# Swapping residues in a minibinder designed against a DUF3892 protein

The target, a DUF3892 domain-containing protein from Gammaproteobacteria: MADRKVTKTGKGDGNVITKLCNSGEWWSPRSKDDAIDDIDSGRHSYYVMVGSSKVNIHVVNVGGKKHLRTDRDGKGKNNLEELPDC

The starting design, a 93-residue minibinder: NLSPKERIIFVFESVLDELSPNATENEIRAVRIFAQIFEYLIDNEFEGENLEAFVEKYRRAVMRYLRRRRLKDSEEYKRLFMFIVEEMLRRLQ

Predicted structure:
């Protein structure tokens, strides 16, 4: 039921996001699959700060696979890729 | 309309979320350990709707962990853990 601030991300092949992190939080690191389940179930929401703006993290289906992105259609800028590594 | 599994997860995470804003770095480290053990038991050893029995299983697992590790801060970790367990039981009533 928490709105979770993400400050770092894990990246894999093709800059795919593999986990969400905030080093001061007990839930960090949160795997991609677990974060997707949280969002899809409505249990938790996740966001990043871009400057002073809060930007939500969404689940986007690309080629039958679910991914975490800040752009709704998967065609814009994914702010998660710009965060420091966990 | 939470299942028993969902309910105990919600209670656990709520206690941690309420505790963590005022926690020291050492307390956050302790809570991460407690969360790791909790997640393991939920994934592998949750067998029913007797939530008090599950909390007791969880208590035993964490206490065993703390005893075996002989951590310098073990008394602090025990107090924090007992607080968490007592809050969980209160909310599950």
């Amino acid at each position: 039921m928490a709105d979770r601030k993400v400050t770092k991300t894990g990246k894999g092949d093709g800059n795919v996001i593999t986990k969400l992190c905030n080093s001061g939080e007990w839930w960090s690191p949160r795997s991609k699959d677990d974060a997707i389940d949280d969002i899809d179930s409505g249990r938790h929401s996740y966001y990043v700060m871009v400057g002073s703006s809060k930007v939500n993290i969404h689940v986007v289906n690309v080629g039958g696979k679910k991914h975490l992105r800040t752009d709704r259609d998967g065609k814009g800028k994914n702010n998660l890729e710009e965060l420091p590594d966990c | 309309n939470l299942s028993p599994k969902e309910r105990i997860i919600f209670v656990f995470e709520s206690v941690l979320d309420e505790l963590s804003p005022n926690a020291t770095e050492n307390e956050i480290r302790a809570v991460r350990i407690f969360a790791q053990i909790f997640e393991y038991l939920i994934d592998n050893e949750f067998e029913g709707e007797n939530l008090e029995a599950f909390v007791e299983k969880y208590r035993r697992a964490v206490m065993r962990y703390l005893r075996r590790r002989r951590l310098k801060d073990s008394e602090e970790y025990k107090r924090l853990f007992m607080f968490i367990v007592e809050e969980m039981l209160r909310r599950l009533q």

The site centers on a target loop running from Asn22 to Arg30, with target Arg4, Asp34, Asp38, Arg43 and His44 nearby. Binder helix 1 (Glu13, Leu16, Asp17) and helix 2 (Val31, Arg32, Ala35) surround the loop's Trp26, whose indole ring offers broad nonpolar faces and an NH that can donate a hydrogen bond.

All structures and binding changes here come from computer prediction, not laboratory measurement. Every swap is in the binder, and each mutant is compared with the baseline, the best design so far.

## I28Y and R32Y

Ile28 grazes target Gly24. Arg32 lies against target Trp26 and hydrogen-bonds to the target backbone at Ser23, Glu25 and Ser28. What happens when both become tyrosine?

Result: The mutant underperforms in silico, with no reliable binding pose, and is dropped. A stiff phenol probably cannot reproduce arginine's hydrogen bonds to the loop.

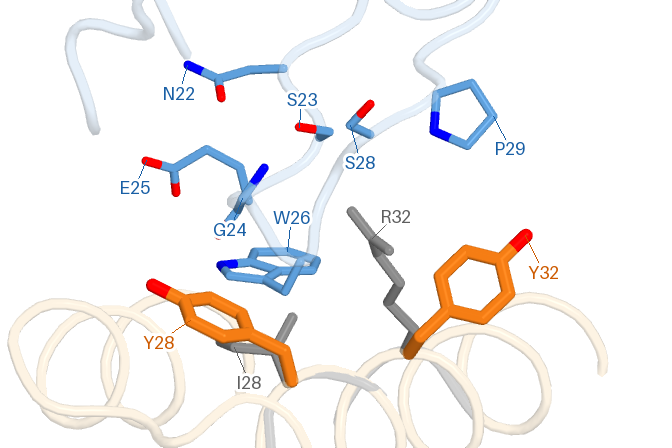
R32Y and I28Y overlaid on the baseline pose, with old side chains gray, new ones orange, and target residues, including Ser23, Gly24 and Trp26, blue. Each close-up shows one of several predicted models, with close polar atoms joined by dashes; the text goes by what most predictions agree on, which may be fewer bonds.

## I9W and L16Y

On helix 1, Ile9 has no steady target contact, while Leu16 rests on target Trp26. How do aromatic rings fare here?

Result: The pair is computed to be unfavorable, and the binder's placement becomes uncertain. Tyrosine may be too broad or polar for leucine's place, though I9W could also contribute.

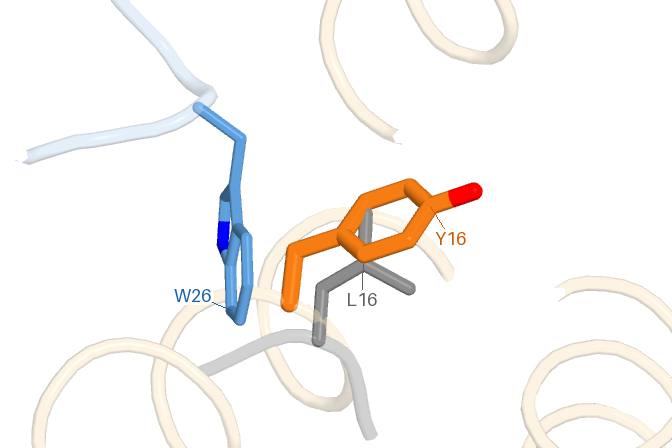
L16Y beside target Trp26.

## E13N and L16K

Glu13 hydrogen-bonds to target His44 and, like Leu16, touches target Trp26. What do a short amide and a positive charge do in their places?

Result: The calculation disfavors this mutant and settles on no dependable pose. Asparagine may fall short of the histidine, and lysine's charge would be costly to bury.

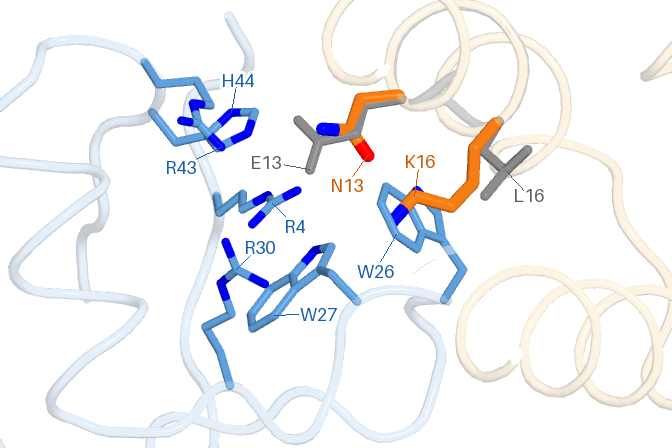
E13N and L16K overlaid on the baseline pose, near target Trp26 and His44.

## I9K, E13D and R32Q

Ile9 has no regular partner, Glu13 reaches target His44, and Arg32 holds the target loop's backbone. What follows from adding a lysine and shortening both polar residues?

Result: Together the swaps are predicted to destabilize the complex. No trustworthy contacts emerge to separate their effects, although aspartate's shorter reach is one possible cause.

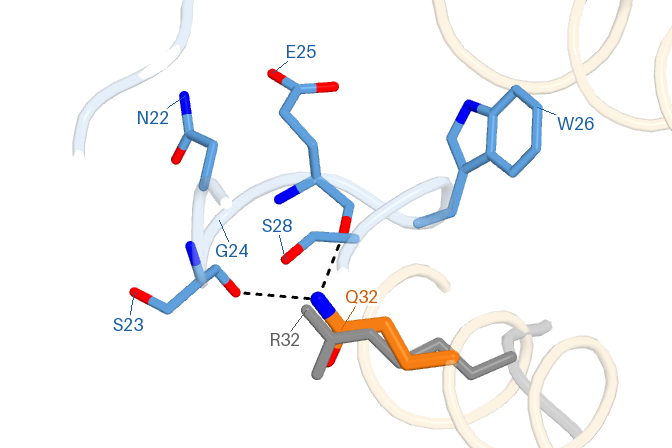
R32Q with target Ser23, Glu25, Trp26 and Ser28.

## F10E and D17A

Phe10 brushes target Met1, and Asp17 hydrogen-bonds to target Trp26. What if helix 1 gains a carboxylate at position 10 and gives one up at 17?

Result: This combination underperforms in silico and has no well-defined pose. Alanine's side chain cannot accept a hydrogen bond, which may account for the decline, but F10E is not ruled out.

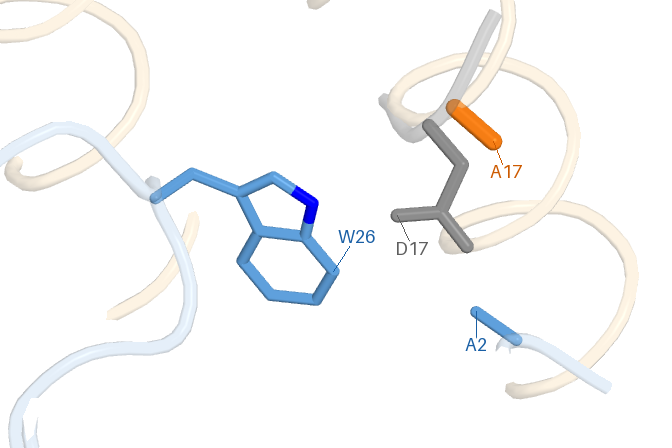
D17A overlaid on the baseline pose, with target Ala2 and Trp26.

## E13Q, L16Y and R32E

Glu13, Leu16 and Arg32 all border target Trp26. How does the site respond to an amide, a phenol and a reversed charge?

Result: The set is disfavored by the calculation, leaving the contacts unresolved. One likely factor is that glutamate, unlike arginine, cannot donate hydrogen bonds to backbone carbonyls.

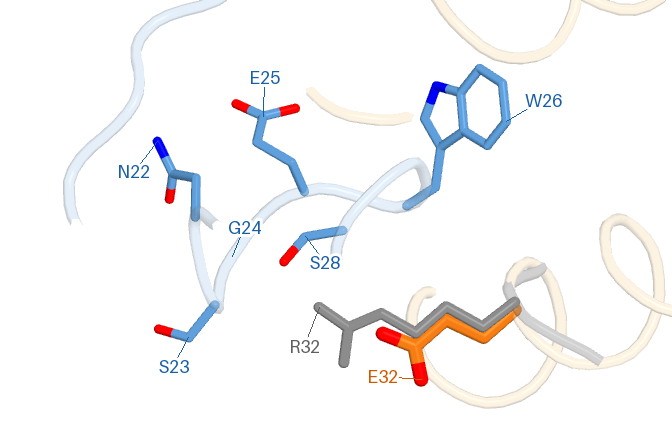
R32E overlaid on the baseline pose, near target Ser23, Glu25 and Ser28.

## E13V and D17V

Glu13 and Asp17 hydrogen-bond to target His44 and Trp26, respectively. Can valines take their places?

Result: The swaps are computed to be unfavorable, and no clear pose forms. Valine lacks polar side-chain atoms and its branching suits helices poorly, either of which could matter.

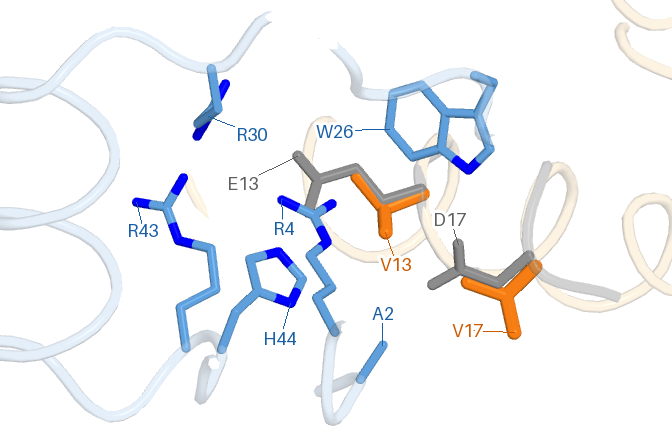
E13V and D17V overlaid on the baseline pose, with target Arg4, Trp26 and His44.

## E13D, L16I and D17F

Glu13, Leu16 and Asp17 line the helix 1 side of target Trp26. What comes of a shorter acid, a shifted branch and a phenyl ring?

Result: The mutant is predicted to destabilize the complex, and its geometry is uncertain. Any packing that phenylalanine adds may not repay the loss of aspartate's hydrogen bond.

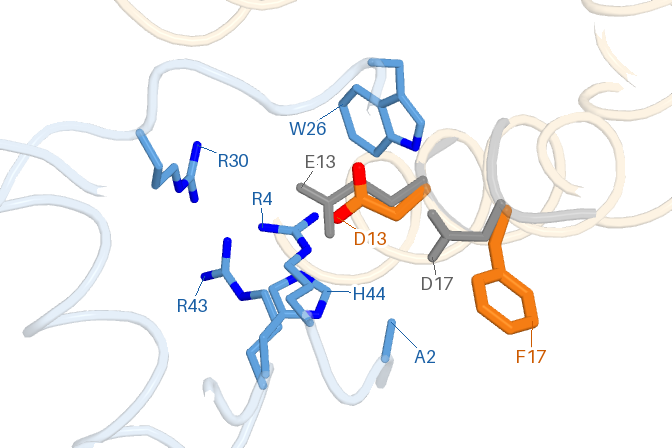
E13D and D17F overlaid on the baseline pose, around target Trp26 and His44.

## E13N, A35Q and E39D

Glu13 bonds to target His44, Ala35 sits against target Trp26, and Glu39 forms a salt bridge with target Arg30. What if the middle residue grows while the others shorten?

Result: The calculation disfavors the trio and cannot place it reliably. E13N has now appeared in two underperforming mutants, which casts suspicion on it without isolating it.

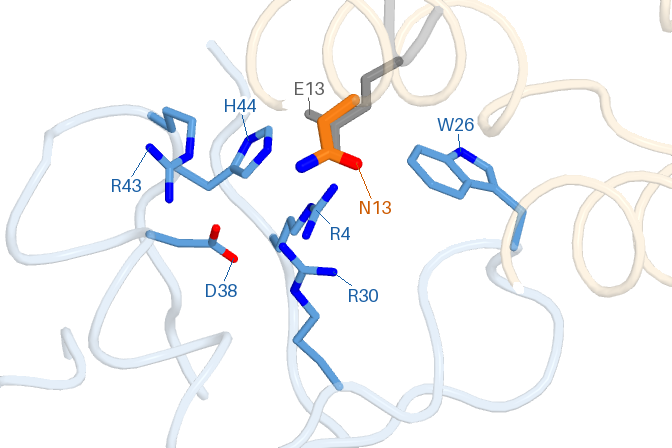
E13N among target Arg4, Trp26, Arg30 and His44.

## E13I and E39R

Glu13 meets target Trp26 and His44, while Glu39 pairs with target Arg30. How do a hydrocarbon and a base compare with these acids?

Result: They underperform in silico, without a credible pose. The swaps may spoil the charge match with a patch containing target Arg4, Arg30 and Arg43.

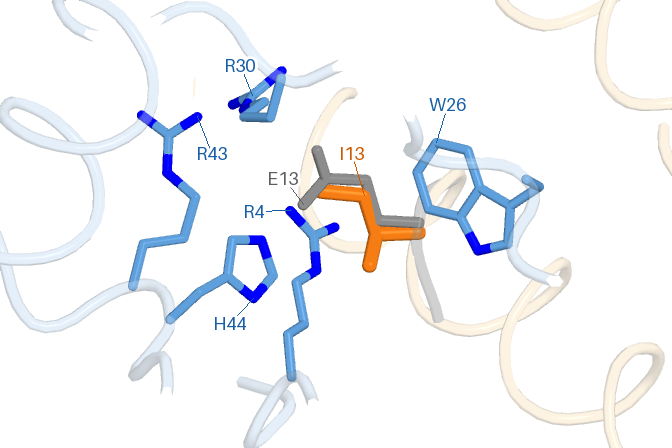
E13I overlaid on the baseline pose, near target Arg4, Arg30, Arg43 and His44.

## E13S, D17Y and I28P

Glu13 and Asp17 supply helix 1's hydrogen bonds to the target, and Ile28 skims target Gly24. What do serine, tyrosine and proline bring?

Result: The combination is computed to be unfavorable, and its contacts cannot be read. The original hydrogen bonds are probably lost, and proline may distort helix 2.

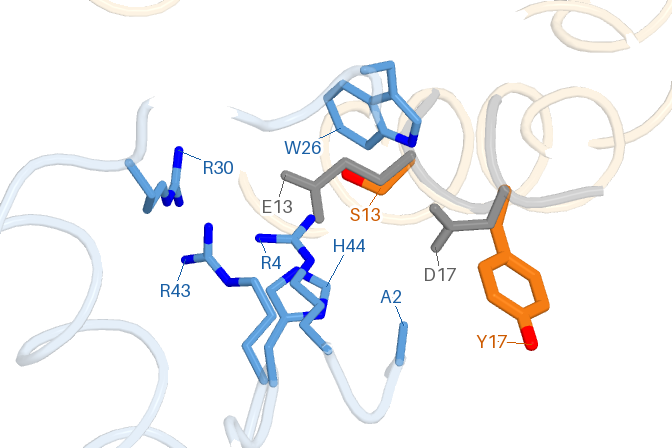
E13S and D17Y overlaid on the baseline pose, with target Trp26 and His44.

## L16Y and V31Y

Leu16 and Val31 meet target Trp26 from different helices. How does that ring take to tyrosines as neighbors?

Result: The pair is predicted to destabilize the complex, and no firm pose emerges. Crowding is a plausible reason, consistent with every mutant carrying L16Y so far.

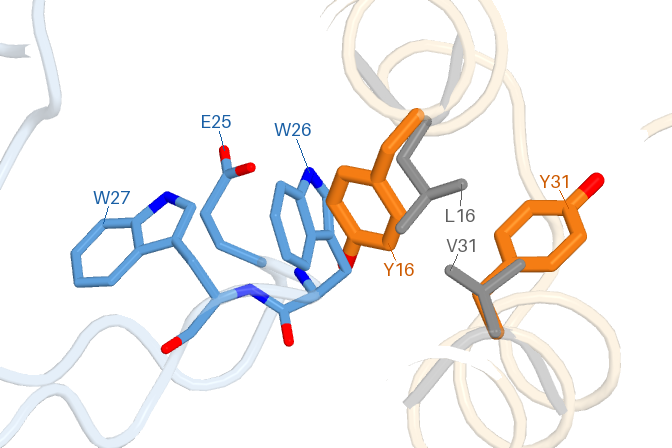
L16Y and V31Y overlaid on the baseline pose, beside target Glu25, Trp26 and Trp27.

## L16K, S20N and R32S

Leu16 contacts target Trp26, Ser20 lightly meets target Glu25 and Trp26, and Arg32 bonds to the loop backbone. What changes with lysine, asparagine and serine?

Result: This mutant underperforms in silico with an unresolved pose, so the starting design remains the baseline. Serine is probably too short to reach the loop, and lysine may suit a nonpolar contact poorly.

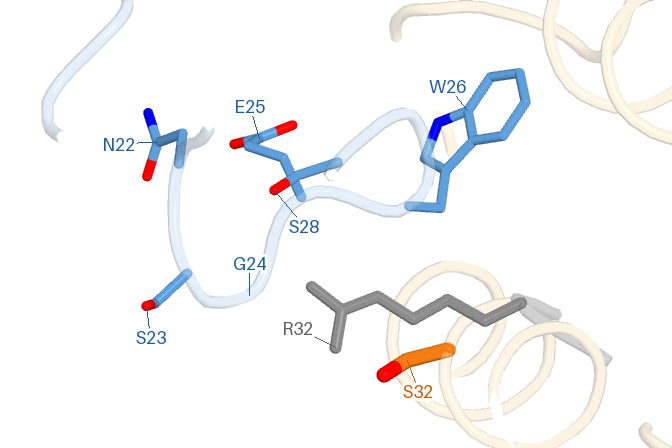
R32S with target Ser23, Glu25, Trp26 and Ser28.

## L16M and R32Q

Leu16 and Arg32 both lie against target Trp26, and Arg32 also bonds to the target backbone at Ser23, Glu25 and Ser28. What do a flexible thioether and a neutral amide do here?

Result: The mutant outperforms the baseline in silico by a wide margin, and both swaps carry forward. Met16 and Gln32 stay against target Trp26, and Gln32 keeps the backbone bonds to target Ser23 and Glu25, though not Ser28. Elsewhere, binder Glu13 settles against target His44, binder Ile28 closes on target Gly24, and binder Gln36 hydrogen-bonds to the backbone of target Pro29.

Unbranched methionine may mold itself to the indole, while the smaller glutamine may let helix 2 sit closer. Neither earns the credit alone, and R32Q was also part of an unfavorable mutant with I9K and E13D.

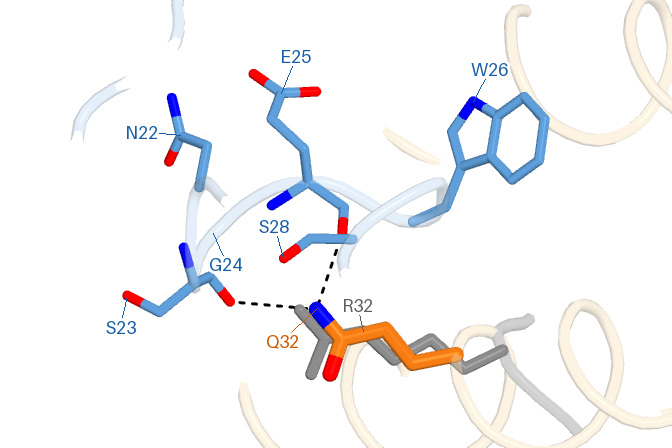
R32Q beside target Ser23, Gly24, Glu25 and Trp26.

## F10N, S20A and E39Q

In the new baseline, Phe10 has no lasting target contact and Ser20 grazes target Trp26. Glu39 pairs with target Arg30 but lies near the similarly charged target Asp34. How do two amides and an alanine fare?

Result: The computed outcome is essentially unchanged, and the swaps are not kept. Asn10 finds no partner, Ala20 rests on target Trp26, and Gln39 hydrogen-bonds to target Arg30 while touching target Asp34. Relief of repulsion may offset the lost salt bridge.

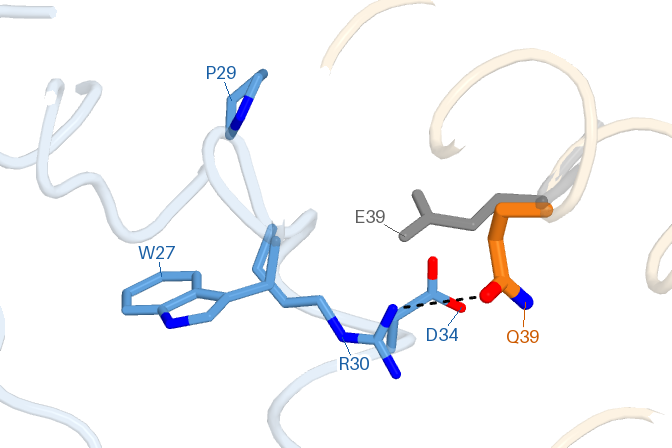
E39Q with target Arg30 and Asp34.

## F10L, F12H and I28V

Phe10 makes no steady contact, Phe12 leans on target Trp26, and Ile28 covers target Gly24. What happens with a somewhat smaller residue at each?

Result: The calculation strongly disfavors the mutant and gives no reliable pose. Polar histidine may weaken the nonpolar wall around the indole, and valine may leave a gap over the glycine.

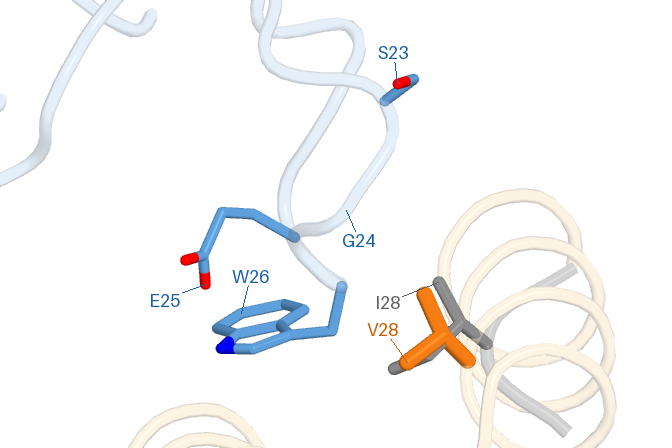
I28V near target Ser23, Gly24 and Glu25.

## I9F, F12S and E39R

Ile9 just reaches target Arg43, Phe12 contacts target Trp26, and Glu39 bridges to target Arg30. What follows from relocating an aromatic ring and reversing a charge?

Result: The swaps are predicted to destabilize the complex greatly. Phe9 only brushes target Arg30, Ser12 has no steady contact, and Arg39 forms a salt bridge with target Asp34. Binder Asp17 gains one with target Arg4, but binder Glu13 loses its packing against target His44, and binder Gln36 its bond to target Pro29. New salt bridges apparently cannot make up for the lost phenyl contact and altered fit.

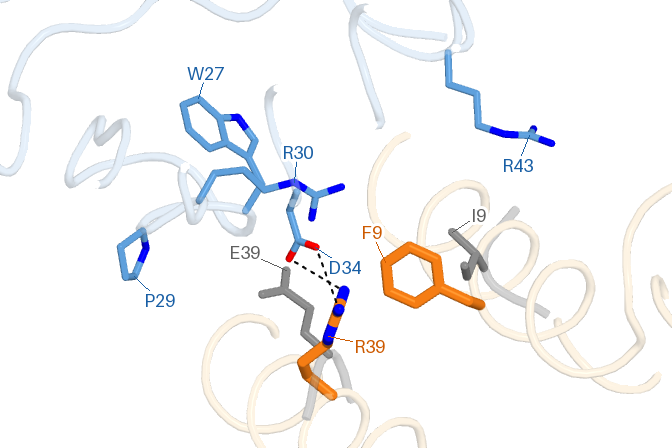
E39R and I9F with target Arg30, Asp34 and Arg43.

## Q36K, E39K and D43G

Along helix 2, Gln36 touches target Pro29 and bonds to its backbone, Glu39 pairs with target Arg30, and both Glu39 and Asp43 lie near target Asp34. What if this stretch turns positive?

Result: The change is computed to be highly unfavorable and is discarded. Lys39 pairs with target Asp34, but Lys36 and Gly43 make no steady contact, and binder Glu13 loses its packing against target His44. Releasing the proline probably costs more than the new pairing returns, and glycine may loosen the helix.

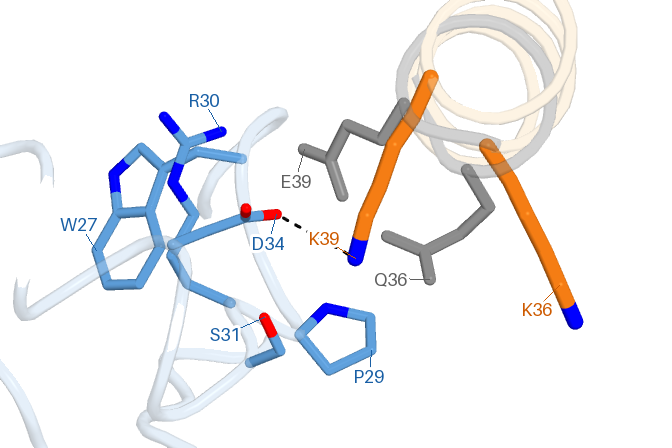
E39K and Q36K with target Pro29, Arg30 and Asp34.

## V31M, A35N and D43N

Val31 and Ala35 offer small nonpolar surfaces to target Trp26, while Asp43 faces the negative charge of target Asp34. What do methionine and two asparagines make of these positions?

Result: The mutant is favored by the calculation and becomes the baseline. Met31 and Asn35 both lie against target Trp26, Asn35 hydrogen-bonds to the backbone of target Trp27, and Asn43 hydrogen-bonds to target Asp34. Binder Asp17 and Gln32 gain packing against target Trp26 and Glu25, respectively. Fuller enclosure, an added backbone bond and reduced repulsion could each contribute.

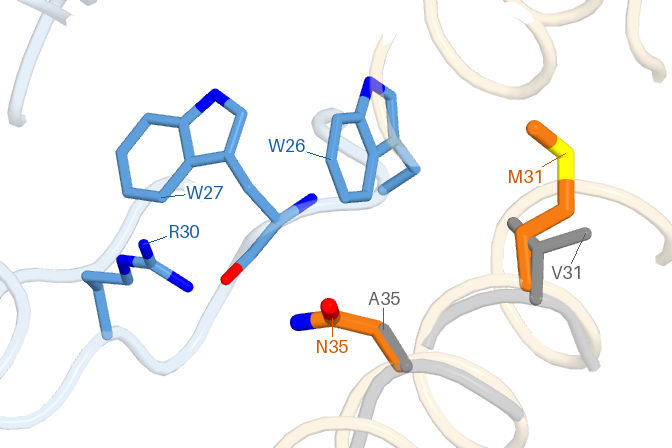
A35N and V31M with target Trp26, Trp27 and Arg30.

## The final design

The best design carries L16M, V31M, R32Q, A35N and D43N. It far outperforms the starting design in silico, and its interface is predicted with confidence.

Its sequence: NLSPKERIIFVFESVMDELSPNATENEIRAMQIFNQIFEYLINNEFEGENLEAFVEKYRRAVMRYLRRRRLKDSEEYKRLFMFIVEEMLRRLQ

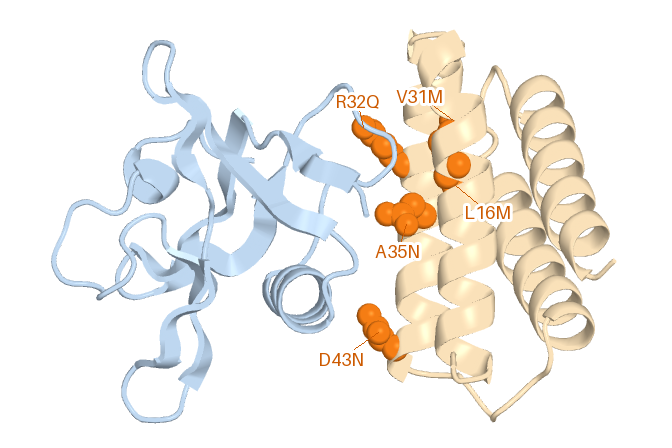
The whole final complex, with the target pale blue, the binder pale orange, and side chains that differ from the start as orange spheres.

## What this target wants from a binder

Because every mutant combines swaps, preferences at single positions are inferences. Above all, the predictions favor a close enclosure of target Trp26: an aromatic ring at binder position 12, flexible nonpolar methionines at 16 and 31, and a hydrogen-bond acceptor such as aspartate at 17. Binder Ile28 extends the packing to target Gly24.

They also favor glutamate at binder position 13. In the final model it touches target Trp26, hydrogen-bonds to target His44 and forms salt bridges with target Arg4 and Arg30, despite lying near target Asp38. Every mutant that replaces it underperforms in silico.

Along helix 2, the calculations favor neutral amides. Binder Gln32, Asn35 and Gln36 hydrogen-bond to the target loop's backbone, and binder Asn43 to target Asp34. Binder position 39 appears to accept either glutamate or glutamine as a partner for target Arg30.

The predictions disfavor combinations that put tyrosine at binder positions 16, 31 or 32, place lysine at 16 or 36, remove Phe12 or Asp17, or make position 39 positive, even when a new salt bridge results.